Q: The target is a DUF7344 domain-containing protein from an unclassified Haladaptatus.

Target sequence: MSGRYHPSDDDTNQPATTVPHRSDLDIVLRAVNHPYRRHVLRYLESAADPQPVADIAAAVIDAIDQQTYSERQQLAIVLRHRHLPLLTDAELIERTDRDLITATEMTSDAMQLLETARDYFD

Starting nanobody, numbered sequentially: QVQLVESGGGLVQAEGSLRLSCLVSGDISSFRLAGWYRQAPGKQREFVARIFLGLLPRYADSVRGRFTISKDNSKKTLYLQMGSLQPEDTAVYYCRLLRGGDYWGQGTQVTVSS

All structures and binding effects here are computed predictions, not experimental measurements.

The first candidate is p.Leu55Ile, in the nanobody's CDR2, where the leucine rests against target Leu25. What happens?

A: The modelled interface improves, and this candidate becomes the parent. Ile55 only grazes target Leu113, but elsewhere the binder's Ser30 gains a hydrogen bond and Arg99 a salt bridge to target Asp24, while Leu98 meets target Glu105. The benefit may come from how the loops settle around the branched side chain.

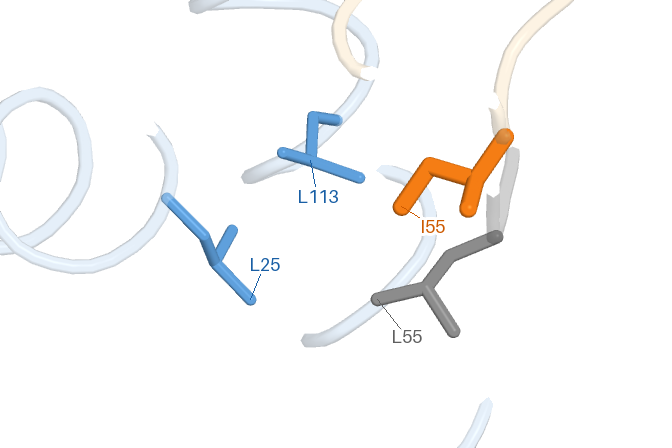
The p.Leu55Ile change near target Leu25 and Leu113, with the old side chain gray, the new one orange and target residues blue. These views use one predicted model apiece and draw its polar contacts as dashes; the description keeps to bonds found in a majority of the models.

Q: What about p.Leu53Ile, in the same loop? Leu53 lies against target Asp24, Leu25 and Val28.

A: This is a poorer predicted binder. Ile53 keeps Leu25 and Val28 but leaves Asp24, and the pose shifts. Binder Ser29 reaches target His21, yet the new Ser30, Leu98 and Arg99 contacts all disappear. Branching next to the backbone probably fits this hydrophobic patch less well.

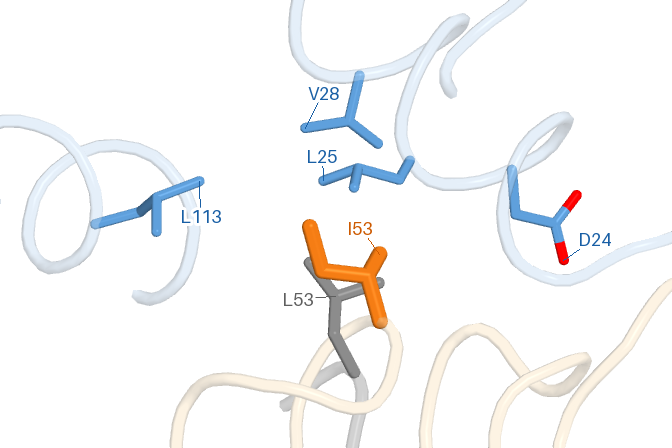
The p.Leu53Ile change with target Asp24, Leu25, Val28 and Leu113.

Q: In CDR1, Ser30 hydrogen-bonds to target Asp24. How does p.Ser30Lys fare?

A: It is predicted to be harmless, with no gain, so the parent stays. Despite its opposite charge, Lys30 hardly reaches Asp24. Binder Ile55 sits closer on target Leu113, while Leu98 leaves target Glu105. The serine's hydrogen bond appears dispensable.

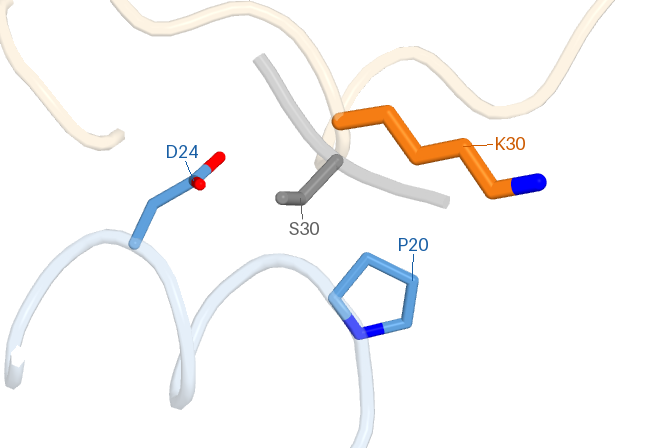
The p.Ser30Lys change with target Pro20 and Asp24.

Q: Leu33, also in CDR1, touches target Glu105 and Met106. What does p.Leu33Phe do?

A: The modelled interface deteriorates sharply. Phe33 touches the same pair, and binder Tyr37 gains a hydrogen bond to Glu105. However, the binder loses hydrogen bonds from Ser30 to target Asp24 and Arg58 to target Ser108, along with the Leu98 contact. The rigid ring may disturb how the surrounding residues sit.

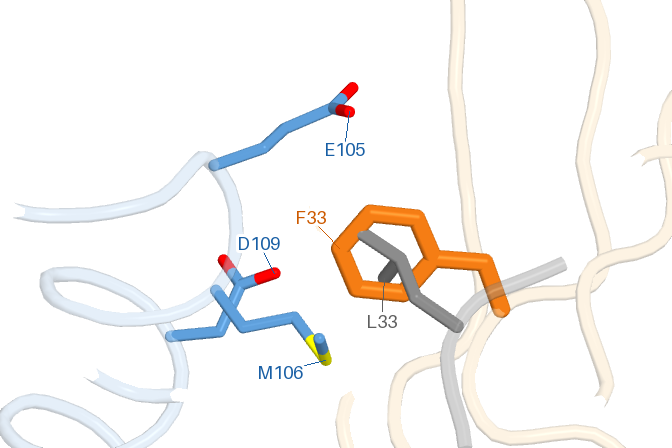
The p.Leu33Phe change with target Glu105, Met106 and Asp109.

Q: And p.Leu33His, replacing that same leucine against target Glu105 and Met106?

A: It is predicted to be very harmful. No reliable binding pose emerges, so there are no contacts to interpret. A polar ring is plausibly a poor substitute for leucine beside a methionine.

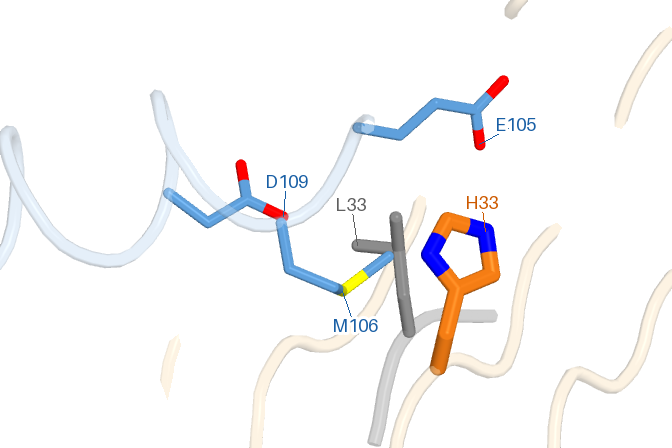
The p.Leu33His change with target Glu105, Met106 and Asp109.

Q: Arg96 in CDR3 forms a salt bridge with target Glu105. What comes of p.Arg96Lys?

A: The candidate is a poorer predicted binder. Lys96 keeps the salt bridge, and only the bond from binder Ser30 to target Asp24 goes, which explains little. Arginine's broader charged group may hold the glutamate in a more suitable geometry.

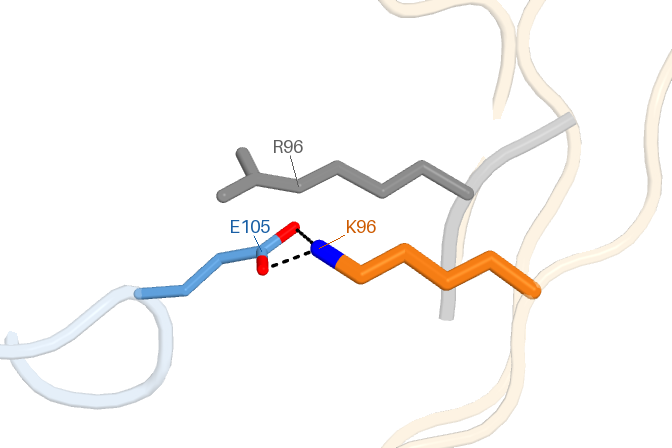
The p.Arg96Lys change with target Glu105.

Q: How about p.Leu33Tyr, where the parent's leucine contacts target Glu105 and Met106?

A: Here the modelled interface deteriorates badly. Tyr33 retains only Met106. Binder Arg32 gains target Ala90, but the same Ser30, Arg58 and Leu98 contacts vanish as with phenylalanine, suggesting again that a ring fits awkwardly.

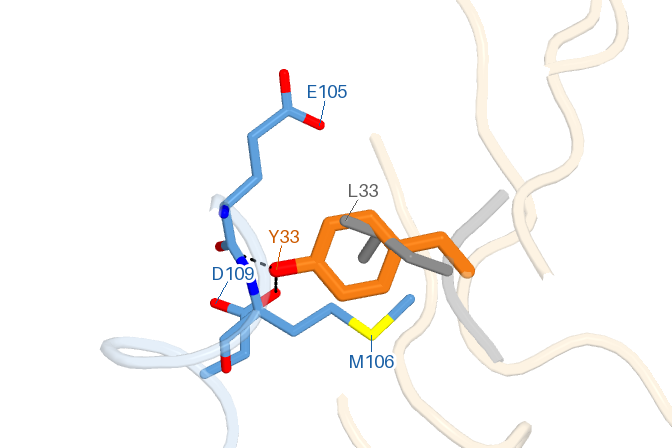
The p.Leu33Tyr change with target Glu105, Met106 and Asp109.

Q: Gly100 in CDR3 makes a backbone hydrogen bond to target Glu91. What is the effect of p.Gly100Tyr?

A: The prediction is essentially unchanged, and the parent is kept. Tyr100 just brushes Glu91, binder Ile55 picks up target Leu25, and the Ser30 hydrogen bond is lost. There seems to be room for a ring here, but little for it to grip.

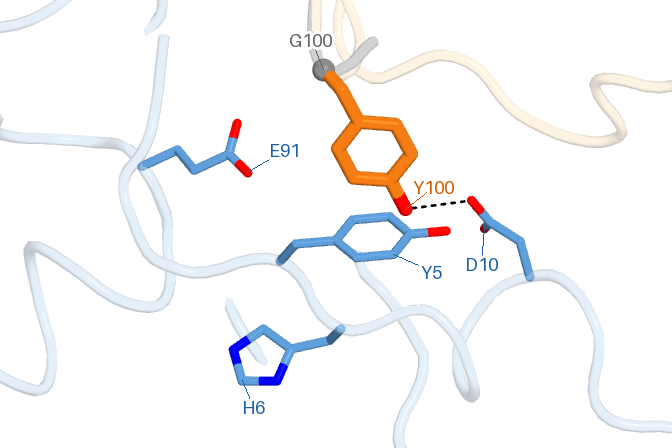
The p.Gly100Tyr change with target Tyr5, His6, Asp10 and Glu91, the old binder overlaid on the new pose.

Q: Phe52 in CDR2 sits against target Val28, Met106, Asp109 and Ala110. What does p.Phe52Tyr bring?

A: It is predicted to be helpful and joins Ile55 in the new parent. Tyr52 keeps all those contacts, and binder Ile55 now nestles against target Leu113. The ring still covers the mostly hydrophobic patch. Its hydroxyl may suit the polar rim, although no new hydrogen bond appears to support that idea.

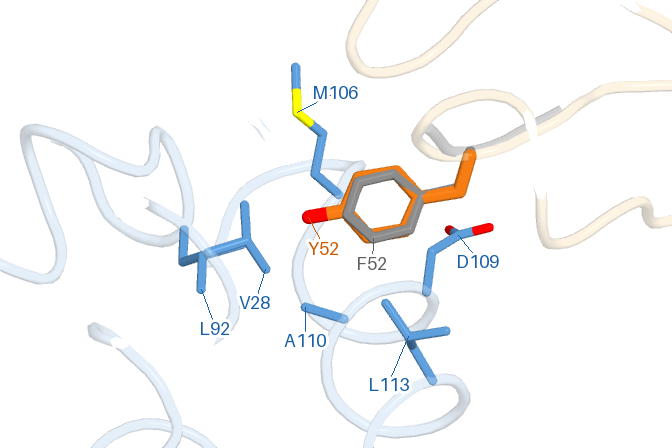
The p.Phe52Tyr change with target Val28, Leu92, Met106, Asp109, Ala110 and Leu113.

Q: Leu98 in CDR3 leans on target Glu105. How does p.Leu98Tyr compare with this parent?

A: The modelled interface is about as good, so leucine stays. Tyr98 lies on target Met106 instead. Binder Arg32 gives up Met106 and hydrogen-bonds to the backbone of target Ala90, while Ser30 loses its bond. The gains and losses probably offset each other.

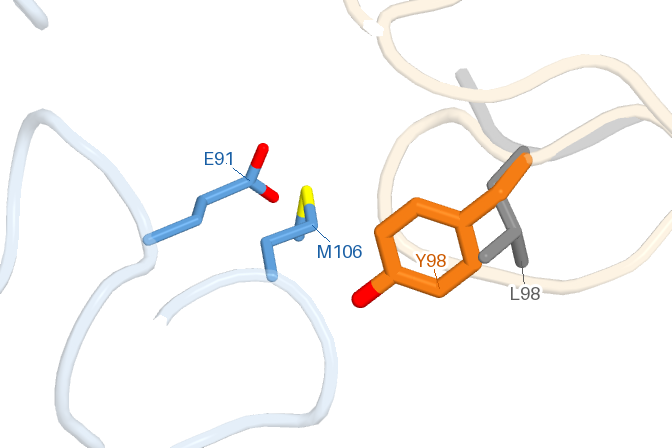
The p.Leu98Tyr change with target Glu91 and Met106, the old binder overlaid on the new pose.

Q: In this parent, Leu33 touches only target Met106. What happens with p.Leu33Ser?

A: The result is a much poorer predicted binder. Ser33 still touches Met106, but binder Arg32 loses that residue and Leu98 loses target Glu105. Taken with the rings, this suggests the position needs a medium-sized, nonpolar side chain that also supports its neighbors.

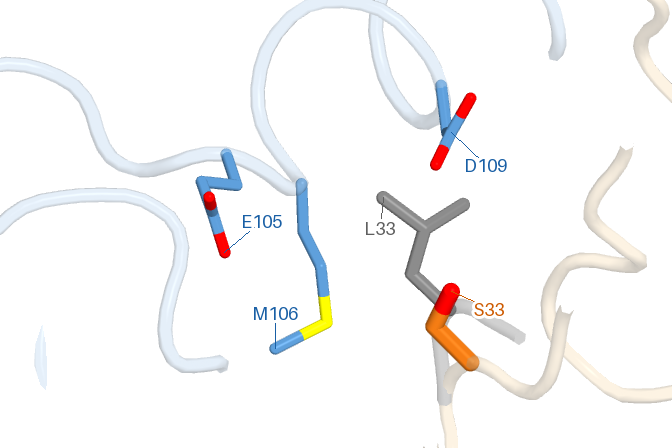
The p.Leu33Ser change with target Glu105, Met106 and Asp109.

Q: What about p.Gly100Asn, at the glycine whose backbone bonds to target Glu91?

A: It is predicted to be neutral and is not carried forward. Asn100 makes the same backbone hydrogen bond, which needs no particular side chain and may be why the swap matters so little.

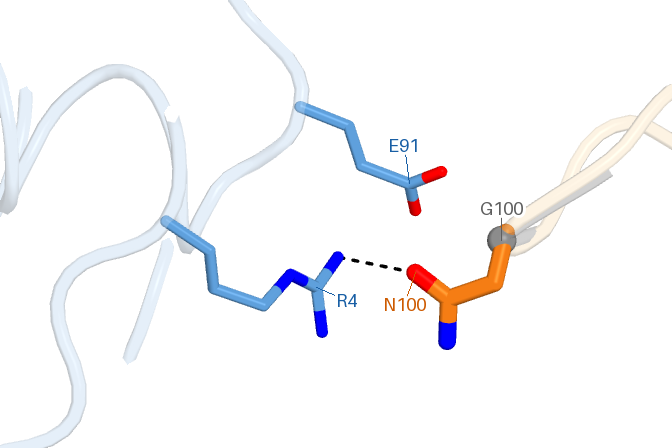
The p.Gly100Asn change with target Arg4 and Glu91.

Q: How does p.Leu33Tyr behave now that the parent has Tyr52, with Leu33 resting on target Met106?

A: The modelled interface deteriorates, though less severely than it does with the earlier parent. Tyr33 keeps Met106 and nothing else visibly changes, so the contacts do not account for the drop. Leucine's shape may simply fit better.

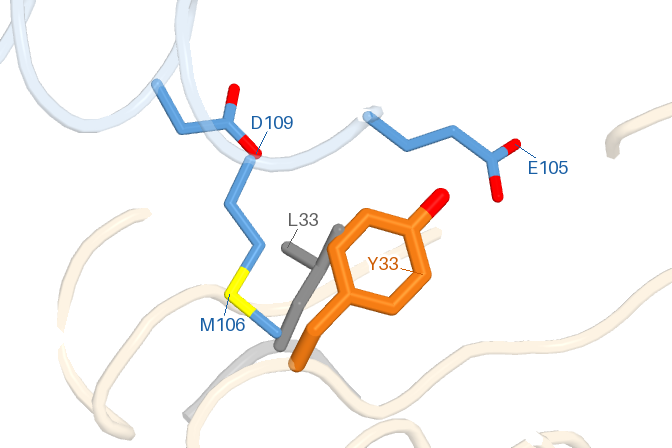
The p.Leu33Tyr change in the Tyr52 parent, with target Glu105, Met106 and Asp109.

Q: And p.Ser30Thr, at the serine that hydrogen-bonds to target Asp24?

A: This change is predicted to be harmless but no help, leaving the parent in place. Threonine's hydroxyl makes the same bond, and its extra methyl group apparently adds nothing.

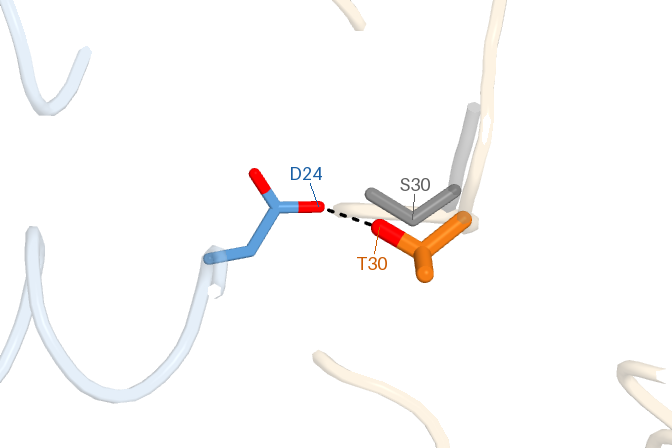
The p.Ser30Thr change with target Asp24.

Q: Arg58 in CDR2 forms a salt bridge with target Asp109 and a hydrogen bond to the backbone of target Ser108. What follows from p.Arg58Leu?

A: It is predicted to be strongly harmful. Leu58 touches target Asp109 and Gln112 but can make neither polar interaction. The binder's Ser30, Leu98 and Arg99 contacts go too, so the arginine likely helps anchor the whole pose.

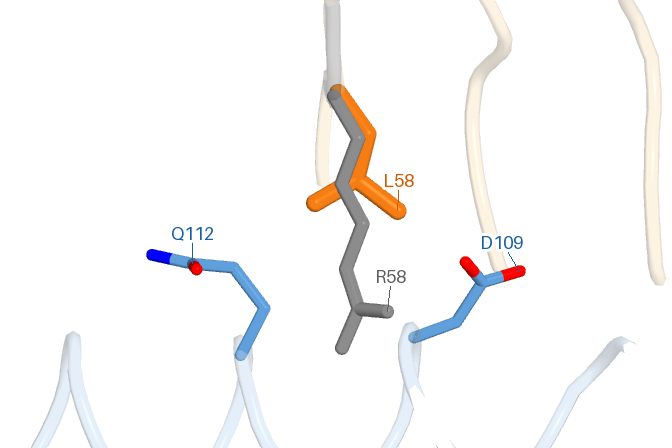
The p.Arg58Leu change with target Asp109 and Gln112, the old binder overlaid on the new pose.

Q: Tyr52 covers target Val28, Met106, Asp109 and Ala110. How does p.Tyr52Arg turn out?

A: The candidate is a far poorer predicted binder, with no dependable pose. Although Asp109 offers an opposite charge, the rest of this patch is nonpolar and probably needs an aromatic ring more than a flexible, charged chain.

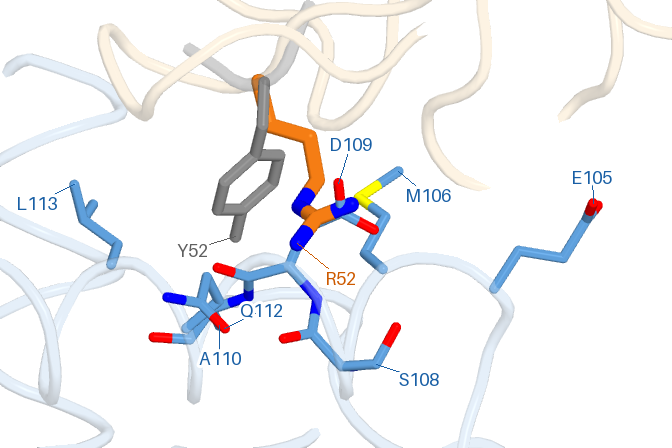
The p.Tyr52Arg variant overlaid on the parent's pose, with target residues including Met106, Asp109 and Ala110.

Q: What does p.Arg58Lys do, given the arginine's links to target Asp109 and the Ser108 backbone?

A: The modelled interface deteriorates, though less than with leucine. Lys58 keeps the salt bridge but not the backbone bond. Binder Arg32 gains a hydrogen bond to the backbone of target Ala90, and Ile55 slips off target Leu113. Charge seems to do part of the job, while arginine can engage both partners at once.

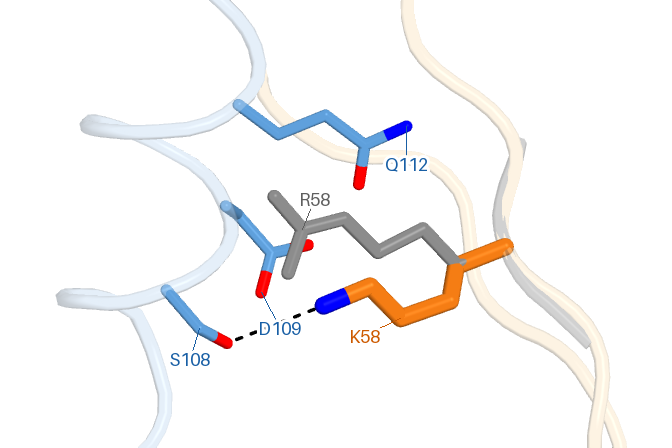
The p.Arg58Lys change with target Ser108, Asp109 and Gln112, the old binder overlaid on the new pose.

Q: Arg50 in CDR2 also forms a salt bridge with target Asp109. What about p.Arg50Asn?

A: Predicted binding is much poorer. The short, neutral Asn50 scarcely reaches Asp109, and the lost salt bridge is the likely cause.

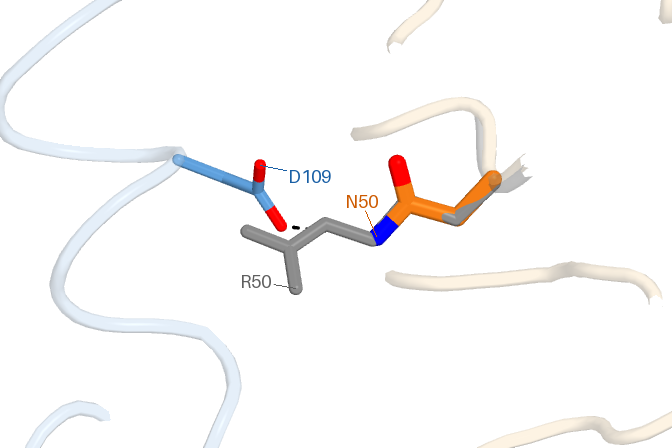
The p.Arg50Asn change with target Asp109.

Q: Which design is best overall?

A: The parent carrying p.Leu55Ile+p.Phe52Tyr. It is a far better predicted binder than the start, although its modelled interface carries only moderate confidence.

Final sequence: QVQLVESGGGLVQAEGSLRLSCLVSGDISSFRLAGWYRQAPGKQREFVARIYLGILPRYADSVRGRFTISKDNSKKTLYLQMGSLQPEDTAVYYCRLLRGGDYWGQGTQVTVSS

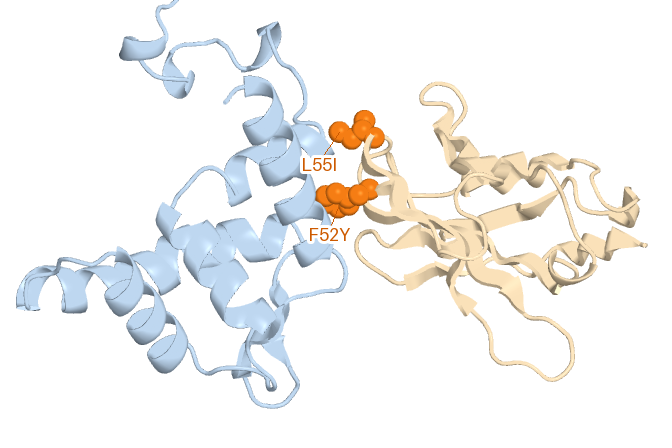
The whole final complex, with the target pale blue, the binder pale orange and the changed Tyr52 and Ile55 side chains as orange spheres.

Q: What does this target want from a binder?

A: The predictions favor hydrophobic packing flanked by arginines that meet the target's acidic residues. Binder position 52 wants an aromatic ring, preferably tyrosine, over target Val28, Met106, Asp109 and Ala110. Leucine is favored at 33, against target Met106, and at 53, against target Leu25 and Val28, while isoleucine is favored at 55, near target Leu113.

Arginine is preferred at 50 and 58 for target Asp109, and at 96 for target Glu105. Binder Arg32, Leu56 and Arg99 also make modelled contacts, but no change tests them. Positions 30, 98 and 100 accept the substitutions tried without benefiting.

The predictions argue against rings or serine at 33, arginine at 52, isoleucine at 53, and removing the charge at 50 or 58. Even lysine falls short at 58 and 96, so matching the target's charge appears to need the right side-chain shape as well.